The target was a DUF732 domain-containing protein from Mycobacterium simiae.

Target sequence: MRTLALLGIAALTTISGPLAHADPDGTGDSAFLATVRGAGIAFTDPDQAIASAKTVCELIGAGKPGPELVGDLIRNNPRLTTDQATRFVGISAKYYCPQQLTDTQASAR

Starting nanobody, numbered sequentially along the chain: EVQLVESGGGLVQAGDSLRLSCTASGRTSRILSVAWFRQAPGKEREFVSVINLIIRKTDYADSVRGRFSISADSAKNTVYLQMNSLKPEDTAVYYCAVNTKISLLSRYSEEAYDHWGQGTQVTVSS

Modelled complex:
């Protein structure tokens, strides 16, 4: 008598790993860096790029206007085009500002 | 425009502690990060420590890690560098520098900082 010890190892593939693939997760440093590179934005210090993106997020939350952030970015990074700087601000907000709901309308009060 | 004044330098003996202050005035709401650099006689200026005032992240040169501590008092527009276990090799003019612009440049590079203080001398005798 031979029972197939088949197993229903119909393995429930649980989600595993770093929720780095979970968009919009807001916490994926590796995904952020890949997205910035995909937008054609060069950087030599990945930790500085992440710190700058988090700084963008904090300034947005404090009510700083997007065009002012873009202007600051261009002035300090002359190899960036306006389009690249605009994309950096948007990507930064996407990954590091999950509460963008608290944006300009809250500060208008 | 931002103006920076360092203070707290002086002559101390090896093993002593000293606290430097960097007080900012002017358009201080534009300051994103504050760094300390130092220059020993005949040497190039080198990175010591940095604090990002927005996200409260700090970093240190390997030569001072564990001995130096950077902190900020936003109410006083002042950043401190606590220097413990001082060595003769720490003898230098110490400069504070601020970044008022979002940068993709290395935080360890002088070019990332757009305003500089005049410096304060620290001398550590054996």

All structures and binding effects described here were predicted by computation, and none was measured experimentally.

## Mutant 1

I54L + L104E gave a much lower predicted affinity than the starting nanobody, which remained the baseline. The mutant could not be placed reliably on the target. In CDR2, I54 had rested against target T55 and E58, while in CDR3, L104 had sat among target A49, N77, L80 and F88. Burying a carboxylate in that largely nonpolar pocket was probably costly, although I54L may have contributed.

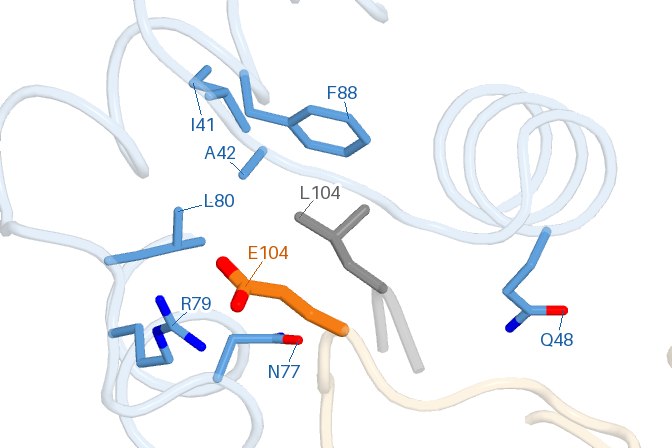
L104E laid onto the earlier design's pose near target N77, L80 and F88, with the old side chain gray, the new one orange and target residues blue. Each close-up shows one of several predicted models, with close polar atoms joined by dashes; the text counts only contacts that most of the models share.

## Mutant 2

With I54N + L104F + Y108R, predicted affinity decreased. N54 replaced nonpolar contacts with hydrogen bonds to target T55 and the A51 backbone. F104 stayed in the pocket and reached target I41 and F43, while R108 made no lasting contact. Binder N52 lost its hydrogen bond to target T55, and a salt bridge to target D45 disappeared as another formed at D47. The added contacts apparently did not make up for the losses.

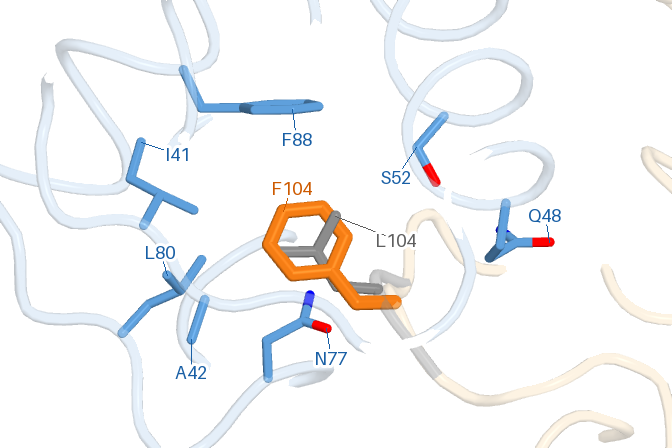
L104F beside target I41, L80 and F88.

## Mutant 3

Predicted affinity was lower for I54R + I102L + L105I. R54 formed a salt bridge with target E58. In CDR3, L102 kept the contacts of I102 with target S52, V56 and L73 and added T55, but lost a backbone hydrogen bond to N76. A backbone hydrogen bond to target Q48 shifted from binder S103 to I105. The loop may have been seated less well.

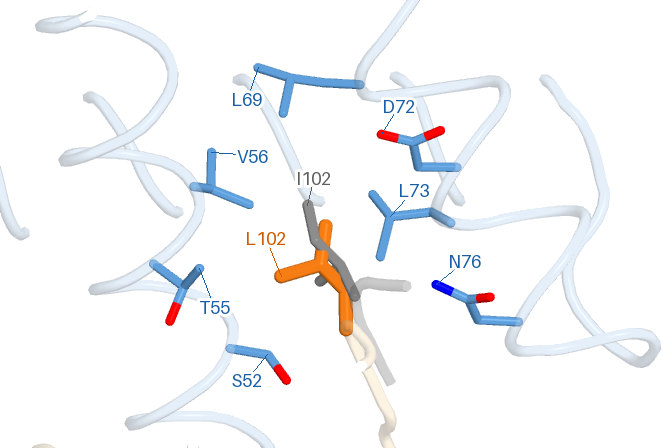
I102L among target S52, T55, V56 and L73.

## Mutant 4

K101R + S103I increased predicted affinity and became the baseline. R101 lay against target N76, as the lysine had. I103 gave up the serine's hydrogen bonds to target Q48 and N76, kept the backbone bond to S52, and leaned on Q48. Binder K57 also gained a salt bridge with target D47. Closer packing and the new charge pair may have outweighed the hydrogen bonds lost here and at binder N52 and I102.

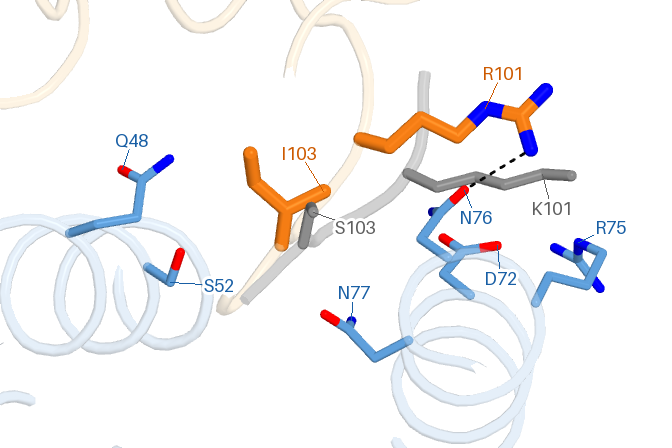
S103I and K101R near target Q48, S52 and N76.

## Mutant 5

R101T + I103Q + L104Y sharply decreased predicted affinity, and no dependable binding arrangement emerged. The substitutions shortened the side chain against target N76, made the one against Q48 polar, and brought a bulky, hydroxyl-bearing ring to the pocket at L80 and F88. Any of these could have unsettled CDR3.

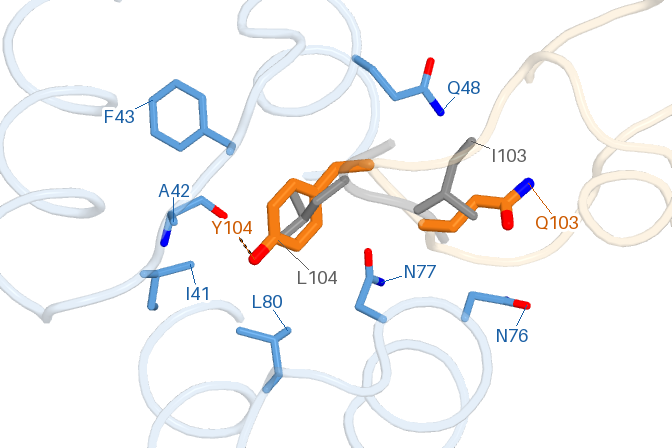
L104Y and I103Q near target F43, Q48, N77 and L80.

## Mutant 6

Predicted affinity was higher with R107S + E111D, and both substitutions were carried forward. In CDR3, S107 surrendered the arginine's salt bridges to target D45 and D47, but kept the backbone hydrogen bond to D45 and added one through its hydroxyl. Neither residue at 111 made steady contact. Exposed salt bridges often contribute little once the loss of hydration is counted, so a neutral donor may have suited this acidic patch better.

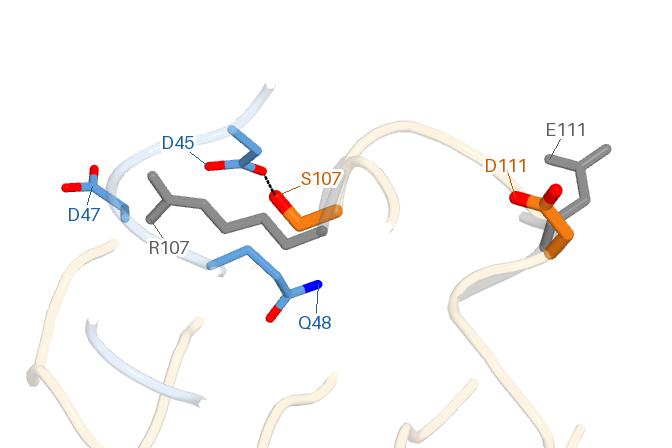
R107S and E111D with target D45, D47 and Q48.

## Mutant 7

For R101P + I102Y + Y108W, predicted affinity was far lower, and the complex was too uncertain to interpret. I102 had fitted between target S52, T55, V56 and L73, where tyrosine may have been too large. Proline also constrained the neighboring backbone and removed the arginine that had met target N76. Y108 had only grazed target D45.

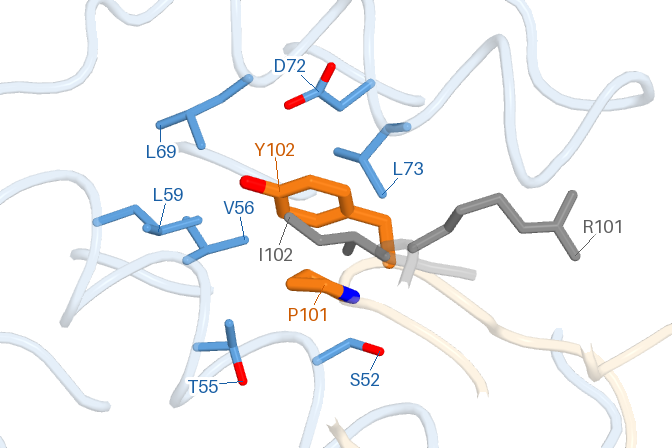
I102Y and R101P near target S52, V56 and L73.

## Mutant 8

R101K + S107R, which restored the starting residues at both positions, decreased predicted affinity greatly. K101 still touched target N76, and R107 regained its salt bridges to target D45 and D47. The backbone hydrogen bond to target Q48 moved from binder L105 to I103. These contacts did not explain so large a drop, but the result agreed with mutants 4 and 6 in favoring R101 together with a neutral residue at 107.

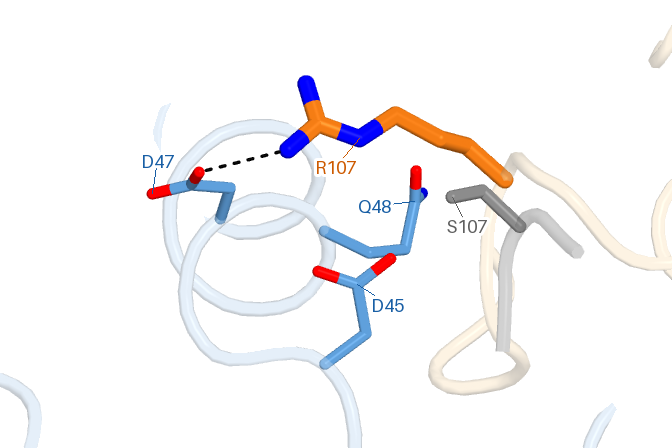
S107R beside target D45, D47 and Q48.

## Mutant 9

I54G + S106G left predicted affinity well below the baseline, with no trustworthy placement on the target. Glycine removed the CDR2 side chain that had covered target A51 and K54. S106 had only brushed target T44, D45 and Q48, but glycine there could have loosened CDR3.

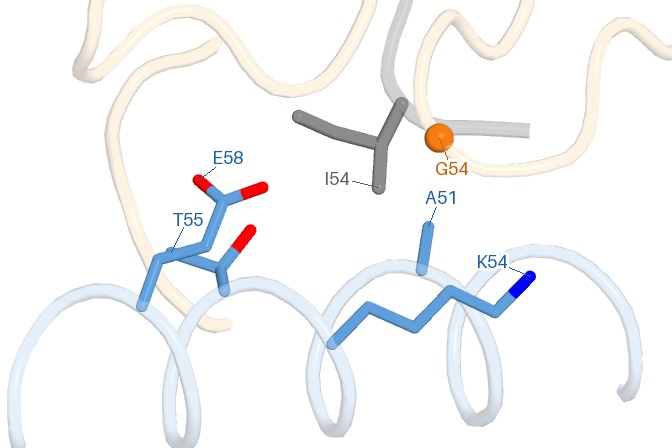
I54G opposite target A51, K54, T55 and E58.

## Mutant 10

With L105I + S107Q + A112G, predicted affinity increased, making this the new baseline. Q107 preserved the hydrogen bonding to target D45, and its longer side chain also lay against Q48. I105 kept the backbone bond to Q48, while G112 lost the alanine's faint contact with it. Binder I103 now reached target N76 and N77 as well. A snugger CDR3 was a plausible cause, though no single substitution could be credited.

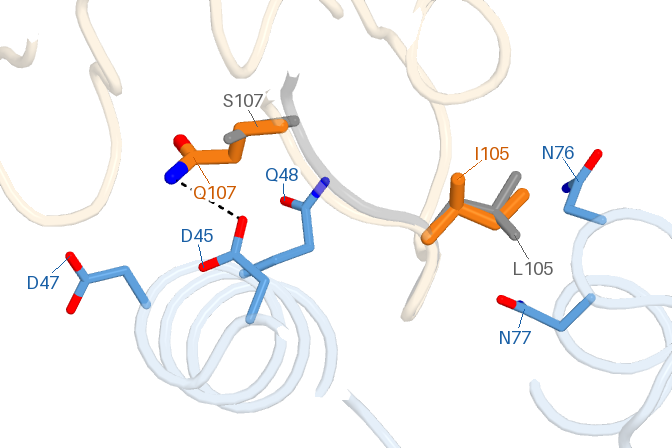
S107Q and L105I near target D45, Q48 and N77.

## Mutant 11

I102L + L104F lowered predicted affinity. F104 reached target I41, F43 and L73 and gained backbone hydrogen bonds with T44 and D45. However, L102 lost the isoleucine's contacts with target V56 and L59, and binder I103 came away from Q48 and N77. The enlarged pocket contact may have come at the expense of its neighbors' fit. Each substitution had also appeared in an earlier mutant with lower predicted affinity.

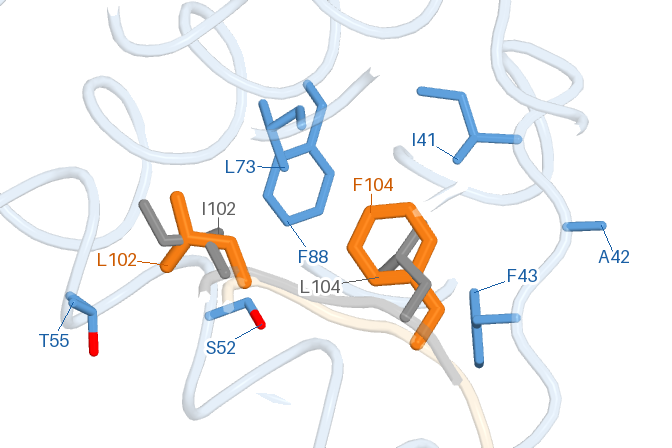
L104F and I102L among target I41, F43, T55, L73 and F88.

## Mutant 12

A decrease in predicted affinity followed L32F + I55T + Y108H. In CDR1, F32 touched target T55 just as leucine had. In CDR2, isoleucine 55 had spanned target D47, I50 and A51, whereas the smaller, polar threonine reached only A51. H108 made no stable contact, and binder I54, I102 and I103 each lost some packing. Thinner nonpolar coverage of the target helix was a likely contributor.

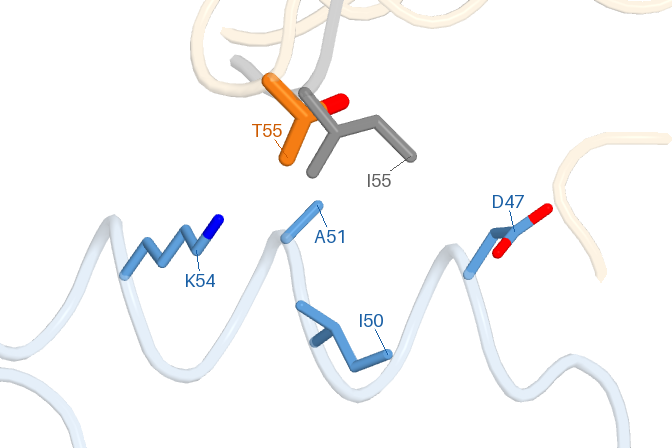
I55T facing target D47, I50, A51 and K54.

## Mutant 13

Predicted affinity decreased steeply with R101P + I103T. P101 still met target N76. T103 kept its contacts with target Q48 and S52, but exchanged packing against N76 and N77 for a hydrogen bond to N77. Binder I105 lost its backbone bond to Q48. These changes were modest for so large an effect, and proline may have added strain to the loop.

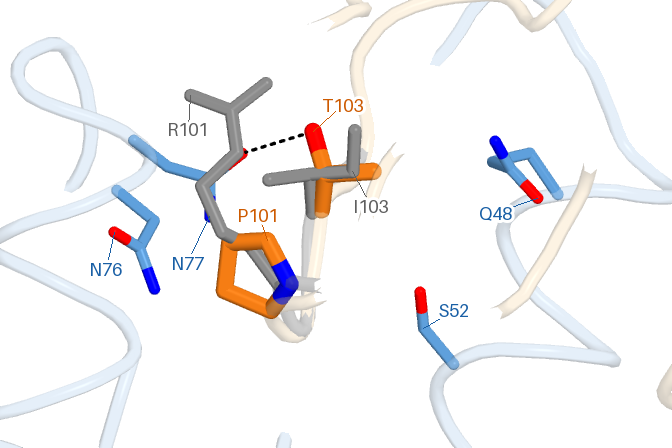
I103T and R101P near target Q48, S52, N76 and N77.

## Mutant 14

R101I + I102V had a much lower predicted affinity, and its position on the target was unresolved. Valine, one carbon shorter than isoleucine, may have underfilled the space between target V56, L59 and L73. The simultaneous loss of arginine beside target N76 could equally have been responsible.

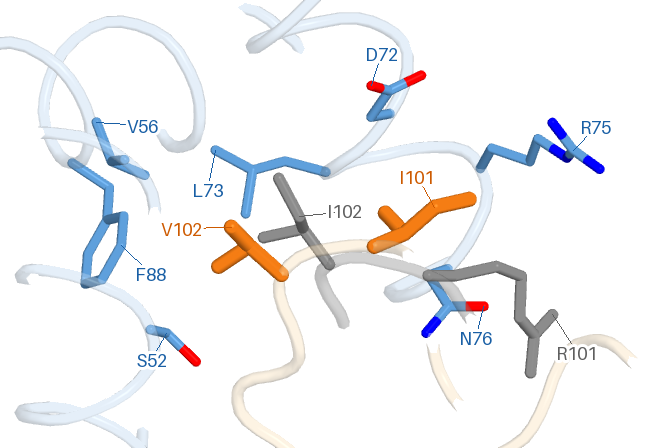
I102V and R101I near target V56, L73 and N76.

## Mutant 15

With I55H + L104Y, predicted affinity was far below the baseline, and no reliable complex was obtained. Both substitutions put rings with polar groups in place of aliphatic side chains, one against target I50 and A51 and the other in the pocket at A49, L80 and F88. As in mutant 5, tyrosine may have suited that pocket poorly, but it was never tested alone.

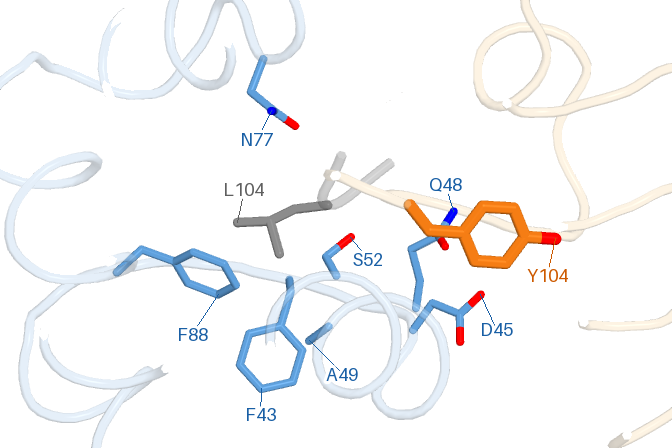
L104Y laid onto the earlier design's pose near target F43, A49, N77 and F88.

## Mutant 16

S106R + Y108I brought a large decrease in predicted affinity. R106 lay against target D45 without forming a salt bridge, and its backbone hydrogen-bonded to T44. I108 had no persistent contact. Binder I54, I55 and I102 lost contacts with target A51, D47 and T55, respectively, and binder R30 came close to the like-charged target K64. The nanobody may have shifted into a poorer fit along the helix.

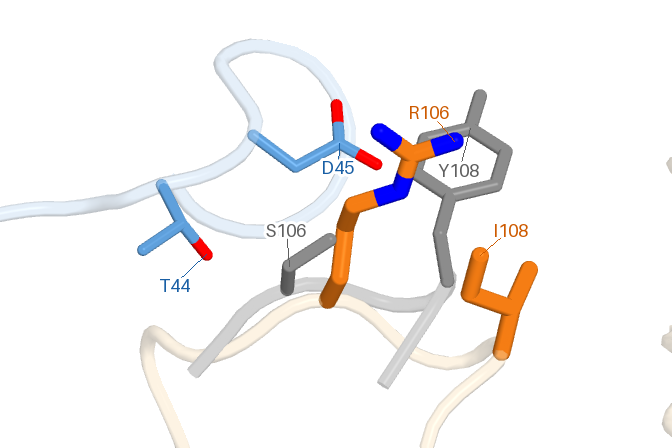
S106R and Y108I beside target T44 and D45.

## Mutant 17

Predicted affinity was much lower for I54N + S106N + Y108E, whose binding arrangement remained uncertain. N54 put a polar amide where isoleucine had covered target A51 and K54. Positions 106 and 108 had made only glancing contacts, but E108 placed a negative charge near target D45, where repulsion was possible.

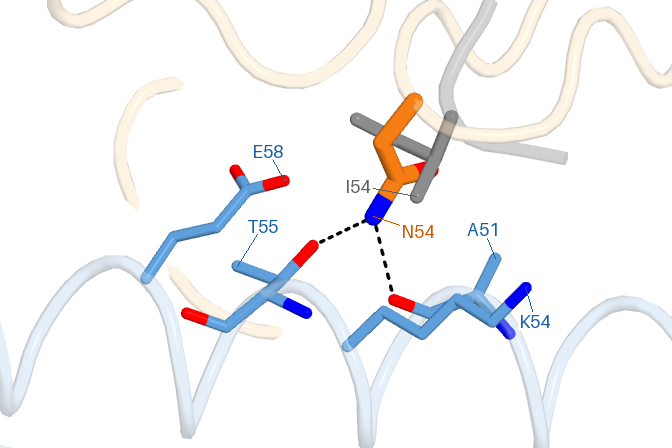
I54N opposite target A51, K54, T55 and E58.

## Final design and target preferences

Mutant 10 was the best design overall, with a confidently modelled interface and a much higher predicted affinity than the starting nanobody. It carried K101R + S103I + L105I + S107Q + E111D + A112G.

Final sequence: EVQLVESGGGLVQAGDSLRLSCTASGRTSRILSVAWFRQAPGKEREFVSVINLIIRKTDYADSVRGRFSISADSAKNTVYLQMNSLKPEDTAVYYCAVNTRIILISQYSEDGYDHWGQGTQVTVSS

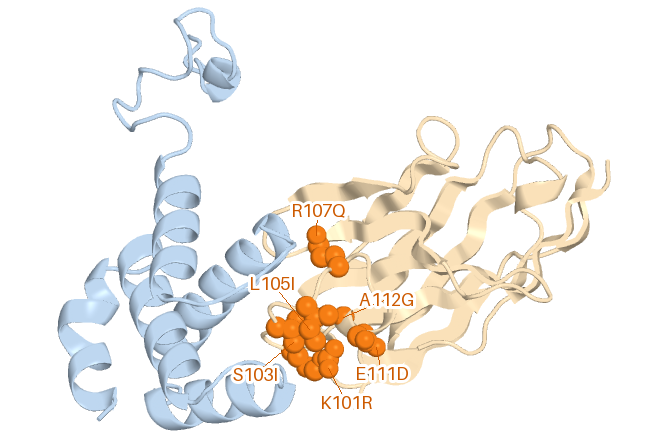
The whole final complex, with the target pale blue, the binder pale orange and side chains that differ from the start as orange spheres.

The predictions favored an interface built on aliphatic CDR3 side chains: I102 against target V56, L59 and L73, I103 across Q48, N76 and N77, and L104 in the pocket at A49, L80 and F88. Backbone hydrogen bonds from binder residues 102 to 105 to target N77, S52 and Q48 held this stretch in place. Beside it, the preferred residues were arginine at 101, against target N76, and a neutral hydrogen-bond donor at 107, facing D45. Outside CDR3, I54 and I55 covered the target helix around A51, L32 touched target T55, and K57 paired with target D47.

The predictions disfavored charged or aromatic residues at 104, changes of size or branching at 102, polar residues at 55 and 103, and any tested replacement of I54 or R101. Mutants that altered S106 or Y108 also fared worse, despite those residues' slight contacts. Extra salt bridges or a more extensively contacted pocket did not guarantee higher predicted affinity. Because every mutant combined substitutions, these preferences remained inferences about individual positions.